Interviewer: What is the target?

Designer: An invasion associated locus B family protein, or possibly one domain of it.

Interviewer: And the site?

Designer: Mostly strands and their adjoining loops, with hydrophobic side chains among polar ones.

Interviewer: Here is the target: MIPFPHSSLIAALFAIGMLAAQSAGASSFPGGASSLVETYDDWGVVCQIQNNAPACVIRQVQTNNQTNQVVLTVEIGKAADGKFQGVLLLPLGLALAQGAQLKIDDNSIGAPLAFSTCVPQGCLVPLVLEADTITKLRAGKALNVTVSAANPAKPVTFAVSLKGFSGALNRVAELTKSS

And the starting nanobody: QVQLVESGGGLVQAGGSLRLSCAASGRISSTYNIGWFRQAPGKEREIVGAIRWSDGSTYYADSVRGRVTISRDYAQNTVYLQMNSLKPEDTAVYYCAAEHFLLLLRDEPGAGYLYWGQGTQVTVSS

The predicted pose of the binder on its target:
Amino acid sequence: MIPFPHSSLIAALFAIGMLAAQSAGASSFPGGASSLVETYDDWGVVCQIQNNAPACVIRQVQTNNQTNQVVLTVEIGKAADGKFQGVLLLPLGLALAQGAQLKIDDNSIGAPLAFSTCVPQGCLVPLVLEADTITKLRAGKALNVTVSAANPAKPVTFAVSLKGFSGALNRVAELTKSS
Amino acid sequence: QVQLVESGGGLVQAGGSLRLSCAASGRISSTYNIGWFRQAPGKEREIVGAIRWSDGSTYYADSVRGRVTISRDYAQNTVYLQMNSLKPEDTAVYYCAAEHFLLLLRDEPGAGYLYWGQGTQVTVSS
Repeated sequence: MIPFPHSSLIAALFAIGMLAAQSAGASSFPGGASSLVETYDDWGVVCQIQNNAPACVIRQVQTNNQTNQVVLTVEIGKAADGKFQGVLLLPLGLALAQGAQLKIDDNSIGAPLAFSTCVPQGCLVPLVLEADTITKLRAGKALNVTVSAANPAKPVTFAVSLKGFSGALNRVAELTKSS
Repeated sequence: QVQLVESGGGLVQAGGSLRLSCAASGRISSTYNIGWFRQAPGKEREIVGAIRWSDGSTYYADSVRGRVTISRDYAQNTVYLQMNSLKPEDTAVYYCAAEHFLLLLRDEPGAGYLYWGQGTQVTVSS
């Protein structure tokens, strides 16, 4: 009577195979969290679950030391094909037609970027950051953003610290790795 | 600035299929999601689903889950809405829209969709 019961156990092993591929809806951050905020020197890592998948950016916020008002926010996250995308949120009251000139330390990174639109929180400049530009940002000290004020018309430069940029970007890569 | 143009709408019988296209041009690099929305006569506009431009991850509203698929052609800057098993209740004007990348603009659902197409009519006859 003992050598008989092994054949019935095999059927249970085949029932599991059809539903194993539901990965996107199960994503979570460490500890099962649905959101995450971490600090890397002057940069933050900000994540949440969107479209059933991790959505992370690195972020820096600058305030005017006289008014305590936010004057710059930058967010950068992954794009397709090894590029990065992001946005600069800059104050109202700028001469938008002249765009925003970006430098990593003393080196320009292309022509001035156009503003896309303004919202109540400020005026937006879209960013597309090629892989070689990201490499330069990782090695740089500051991303300098020069715009023109509208009244009076004069250049204004915001210095975005790159301290912690590389660590924050590495953390985003860890948190958004596909499984 | 992103410009969006929908196409592929029309008349289809219940149980049929239809594929809508959304051609994007301009500064698509600031786009986080491309979303599909619809508005039936006398109803508020509602999300159908969205695709994250950077990695192709998708979201579908419960009312259409299992019947629609959103895909992208990254090289052609185009997003598709494939709709199957269509019902008369799916009759609406369908819009594509681009959601801005900035997380501060996305603190409410749909609030960050700043750029919209003109819409395409889908009519499902019984």

How does it sit?

Designer: Numbering each chain sequentially, without an antibody scheme, the binder's CDR3 residues 100 to 103 lie against the strands, CDR1 reaches target Q50 and P126, and CDR2 meets the turn around target N51. All structures and binding outcomes here are computed, not measured.

Interviewer: Does changing the binder with T31->V and F101->L hurt or help?

Designer: It hurts predicted binding, and no reliable pose emerges. In CDR1, T31 only grazes target Q85, but F101 rests on target V57, E75, G77 and their neighbours. Leucine may fill that space less well in this arrangement.

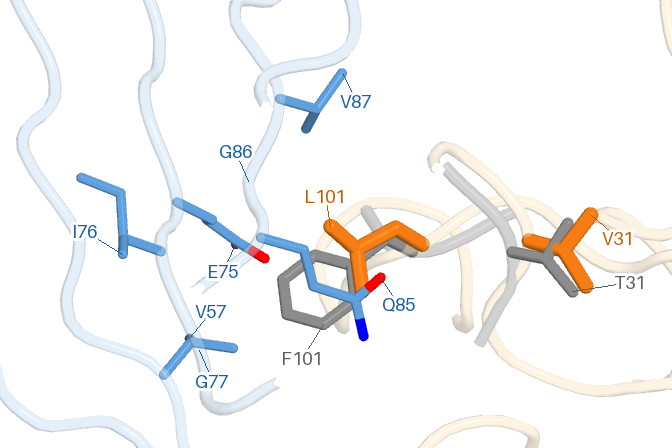
F101->L and T31->V near target V57, E75 and Q85, with old side chains gray, new ones orange and target residues blue. Throughout, dashed lines are the polar contacts of just the one model drawn; some don't hold up in repeat predictions, and the text doesn't count them.

Interviewer: With H100->F and F101->W, would the modelled complex be more or less stable?

Designer: Less stable, by prediction. H100 normally lies against target V87 and L124, and the mutant has no dependable placement. Enlarging two adjacent rings may crowd the loop.

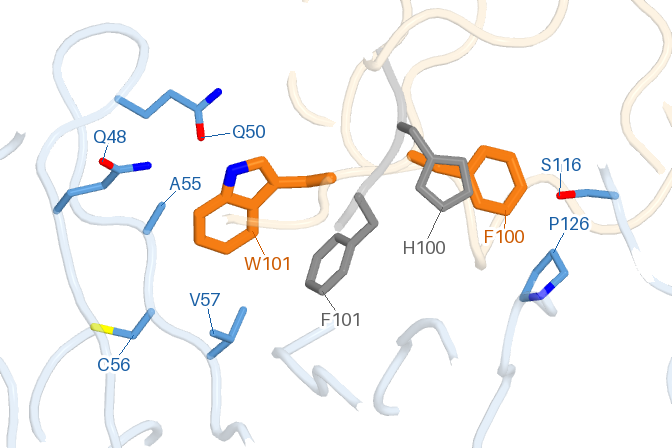
F101->W and H100->F with target Q50, V57 and P126.

Interviewer: Is the mutant with S30->D, S57->L and R106->K expected to be a stronger binder?

Designer: No, it is predicted to be weaker. S30 touches target P126, the S57 backbone hydrogen-bonds to target N51, and R106 brushes target Q50. A charge beside proline could be unwelcome, but the new pose is too uncertain to tell.

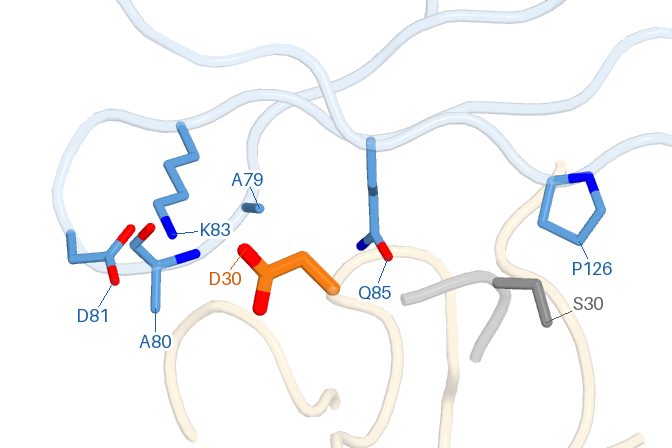
S30->D with target D81, Q85 and P126.

Interviewer: Is S29->R with Y32->K predicted to bind more weakly or more strongly than the incumbent, the best design so far?

Designer: The prediction says more weakly, with no trustworthy model of the complex. S29 hardly meets the target, whereas Y32 lies against target Q50 and hydrogen-bonds to it. A flexible lysine may replace that ring poorly.

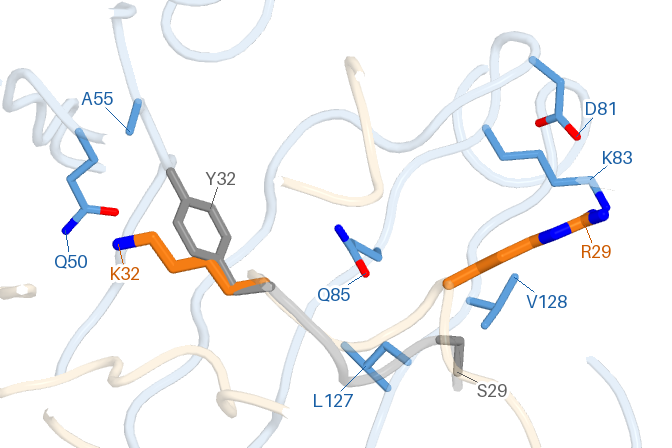
Y32->K and S29->R with target Q50, Q85 and V128.

Interviewer: Do R27->M, Y59->T and L102->V hurt or help?

Designer: They are predicted to hurt. R27 bonds to the backbone of target P126, Y59 leans on target N51, and L102 contacts target E75, V87 and L89. Each replacement is smaller and might lose contact, though the mutant's placement is unresolved.

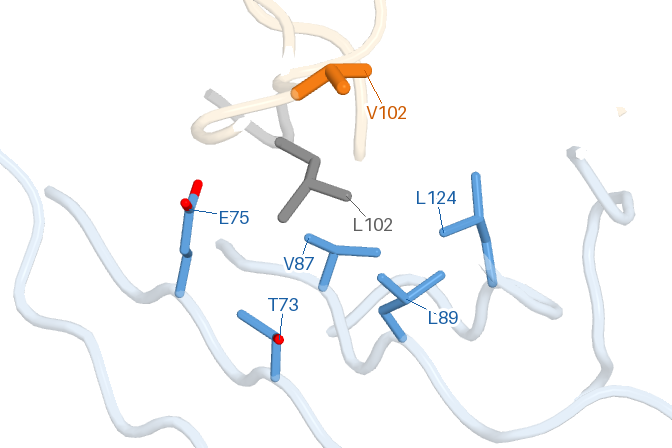
L102->V with target E75, V87 and L89.

Interviewer: Would T31->V with L102->I make the predicted complex more or less stable?

Designer: More stable in the model, so this becomes the incumbent. The binder shifts. I102 now sits against target A55, V57 and G77, with a backbone hydrogen bond to target Q50. V31 gains a backbone bond to target Q85, while binder L104 bonds to target E75 and meets L89. Binder Y32, N33 and R52 each give up a hydrogen bond. Both new residues are beta-branched and hydrophobic, which may suit these strands, but neither can take sole credit.

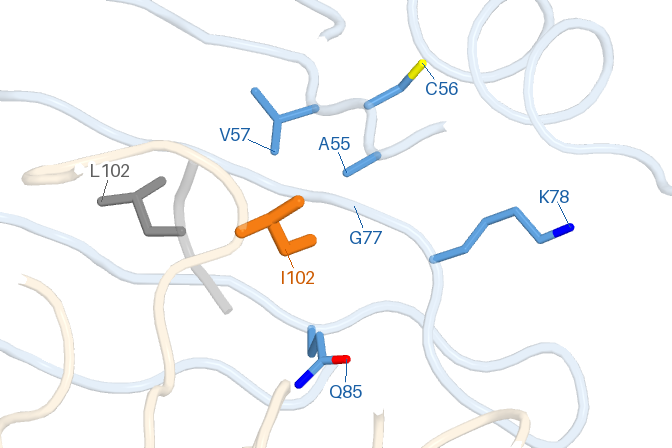
L102->I with target A55, V57 and G77.

Interviewer: Is the mutant with Y32->H, F101->L and L114->F computed to be stronger?

Designer: Yes, predicted stronger, and all three are kept. Position 32 trades contact with target Q85 for a hydrogen bond to target Q50. L101 holds target V87 but lets go of L124. In CDR3, L114 scarcely reaches the target, whereas F114 covers target T117, V119 and L124, plausibly a good surface for a broad ring. F101->L also appears in a mutant predicted to be weaker, so context seems to matter.

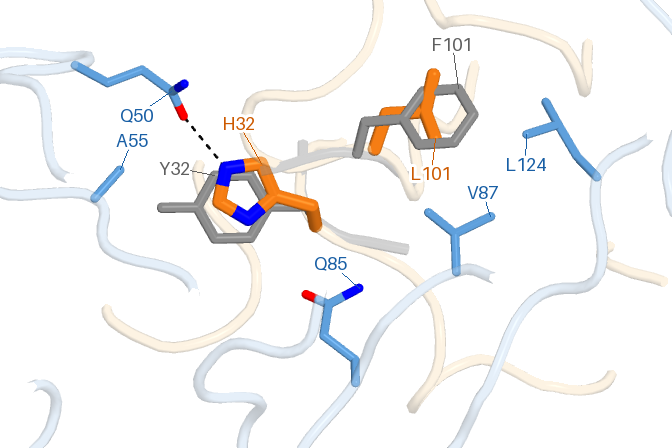
F101->L and Y32->H with target Q50, Q85 and V87.

Interviewer: Would S30->I with S57->R be expected to bind more weakly or more strongly?

Designer: Far more weakly, the prediction says. Both serines make only glancing contact. R57 presses against target A53 and A55 and bonds to the P54 backbone, but the binder moves and I30 lands on target S116. Binder S29 leaves target V128, and H32 loses target Q50. The new contacts apparently fail to compensate.

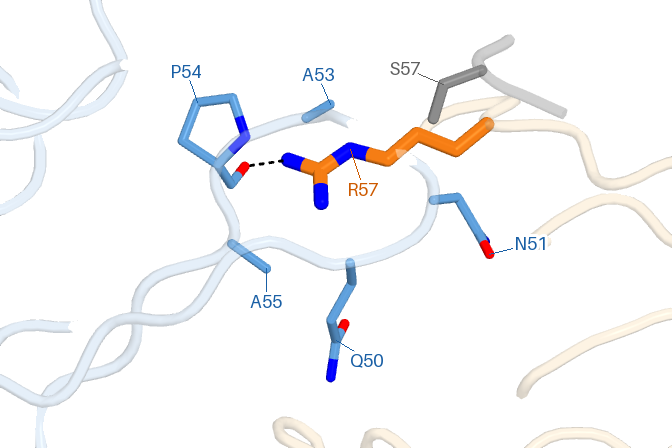
S57->R with target A53, P54 and A55.

Interviewer: Does swapping L101->I and I102->L hurt or help?

Designer: It hurts badly in the prediction. I101 keeps target V87 and adds Q85, but the pose shifts, and L102 meets target L124 instead of V57, G77 and Q50. These residues are isomers, so side-chain shape seems to matter.

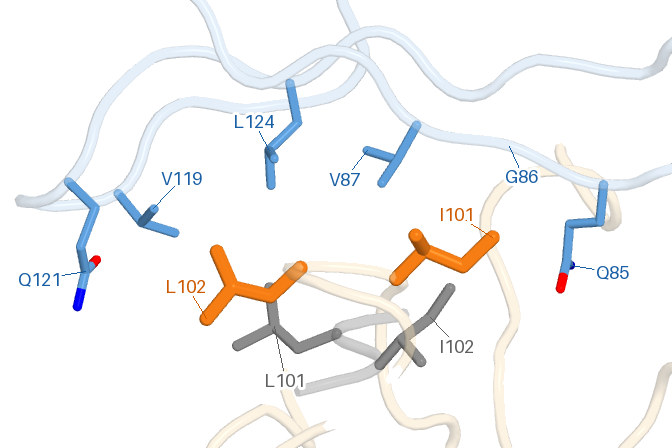
I102->L and L101->I with target Q85, V87 and L124.

Interviewer: With S57->R and H100->F, is the modelled complex more or less stable?

Designer: Much less stable, as computed. F100 turns histidine's faint contact into packing against target Q85, P126 and V128, and R57 bonds to the backbone of target N52. Yet the binder moves again, pulling its S29 off target V128 and its S54 off target A79.

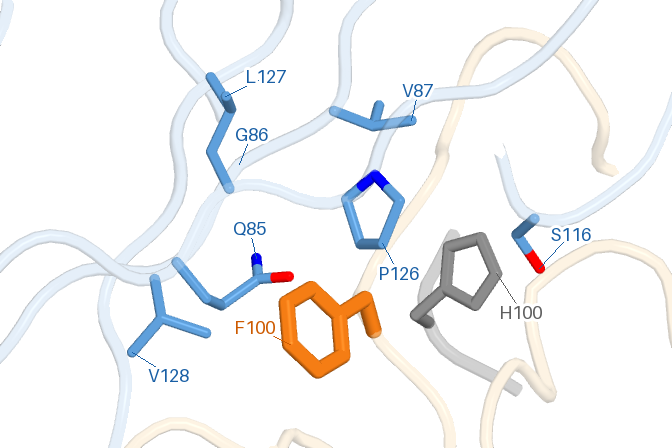
H100->F with target Q85, P126 and V128.

Interviewer: Is the S30->I, H100->F mutant predicted to be a stronger binder?

Designer: Yes, it is expected to be, and it becomes the incumbent. Two marginal positions now engage: I30 lies on target P126 and V128, and F100 on target V87, S116, L124 and P126. Hydrophobic side chains plausibly suit this largely nonpolar patch. The I30 and V31 backbones and H32 hydrogen-bond to target Q85, and binder Y115 to target S116. Each change fares badly beside S57->R, which suggests that arginine is the liability.

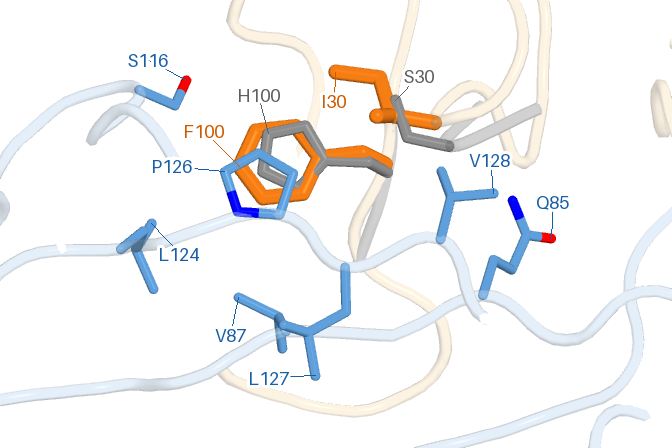
H100->F and S30->I with target V87, P126 and V128.

Interviewer: Would I30->Y with I102->A make predicted binding weaker or stronger?

Designer: Much weaker, as modelled. Y30 retains target V128 but loses P126 and the Q85 bond, and binder V31 and H32 lose their bonds to Q85 too. A102 no longer holds target Q50, V57 or G77. Tyrosine may be too bulky and alanine too short.

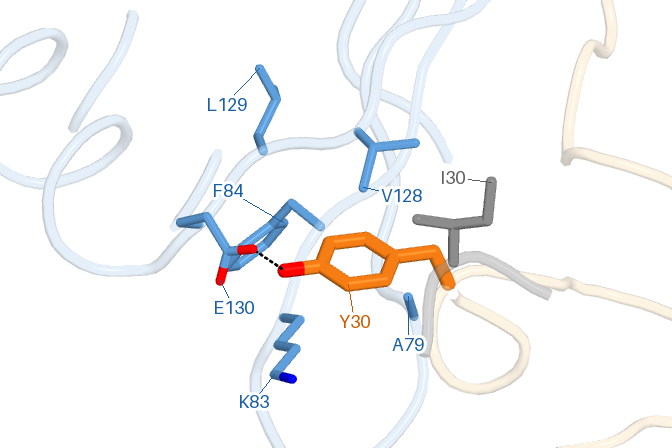
I30->Y with target K83, F84 and V128.

Interviewer: Does reverting with V31->T and L101->F hurt or help?

Designer: It sharply hurts modelled binding. F101 adds target L124 to V87, but T31 and H32 make no hydrogen bonds to target Q85, and binder L104 leaves target T73 and L89. The starting residues seem ill suited to their new surroundings.

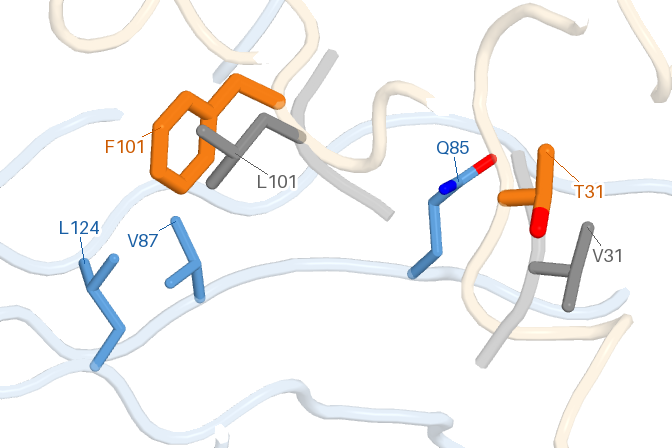
L101->F and V31->T with target Q85, V87 and L124.

Interviewer: Would R27->Y, R52->W and Y115->T make the computed complex more or less stable?

Designer: Far less stable, by prediction, with no credible pose. R27 only skims the target, but R52 bonds to the backbone of target P54, and Y115 to target S116. The replacements may be unable to preserve those bonds.

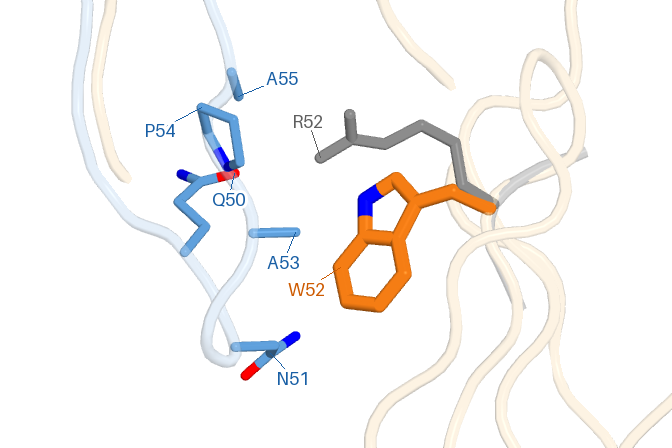
R52->W with target N51, P54 and A55.

Interviewer: Is the mutant with R27->Y and I102->Q expected to be stronger?

Designer: No, it is predicted to be far weaker, and its placement is uncertain. Polar glutamine probably suits target V57 and G77 less than isoleucine does. However, both mutants carrying R27->Y fare badly, and R27's slight contacts don't explain why it would matter.

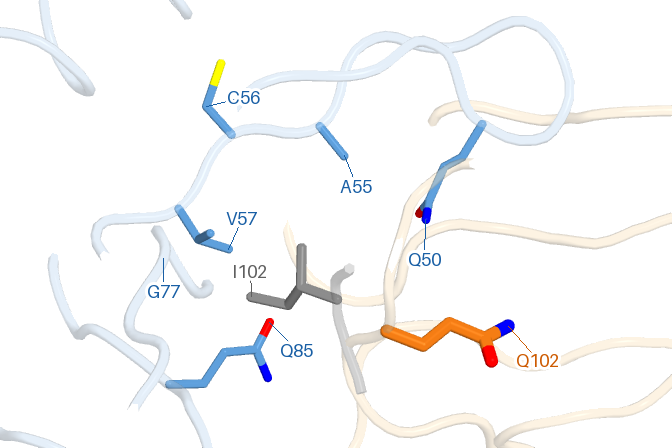
I102->Q with target Q50, V57 and G77.

Interviewer: Which design is best overall?

Designer: The incumbent carrying S30->I, T31->V, Y32->H, H100->F, F101->L, L102->I and L114->F. It is predicted to bind far better than the start, with a confidently modelled interface.

Its sequence is: QVQLVESGGGLVQAGGSLRLSCAASGRISIVHNIGWFRQAPGKEREIVGAIRWSDGSTYYADSVRGRVTISRDYAQNTVYLQMNSLKPEDTAVYYCAAEFLILLLRDEPGAGYFYWGQGTQVTVSS

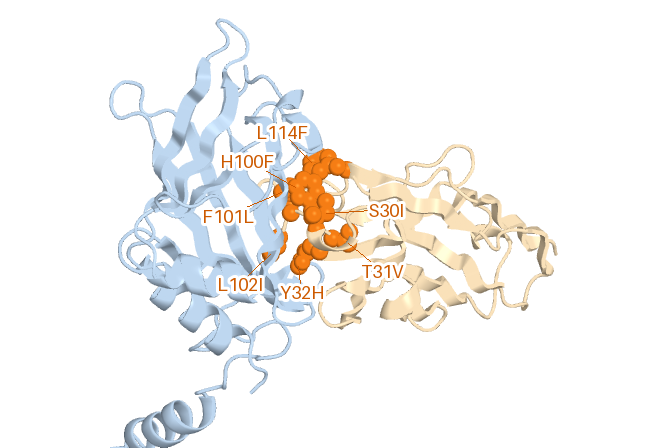
The whole final complex, with the target pale blue, the binder pale orange and side chains that differ from the start as orange spheres.

Interviewer: So what does this target want from a binder?

Designer: The predictions favor a well-shaped hydrophobic CDR3 across the strands: F100 over target V87, L124 and P126, L101 on V87, I102 against V57 and G77, and F114 over T117, V119 and L124. Binder L103 and L104 add packing and backbone bonds to target E75. In CDR1, they favor branched hydrophobic residues at 30 and 31 and histidine at 32, all bonding to target Q85. Around the edge, binder R52, R106 and Y115 supply hydrogen bonds.

They disfavor arginine at binder 57, tyrosine at 27 or 30, and leucine, alanine or glutamine in place of I102. These changes all come in combinations, so individual blame remains an inference.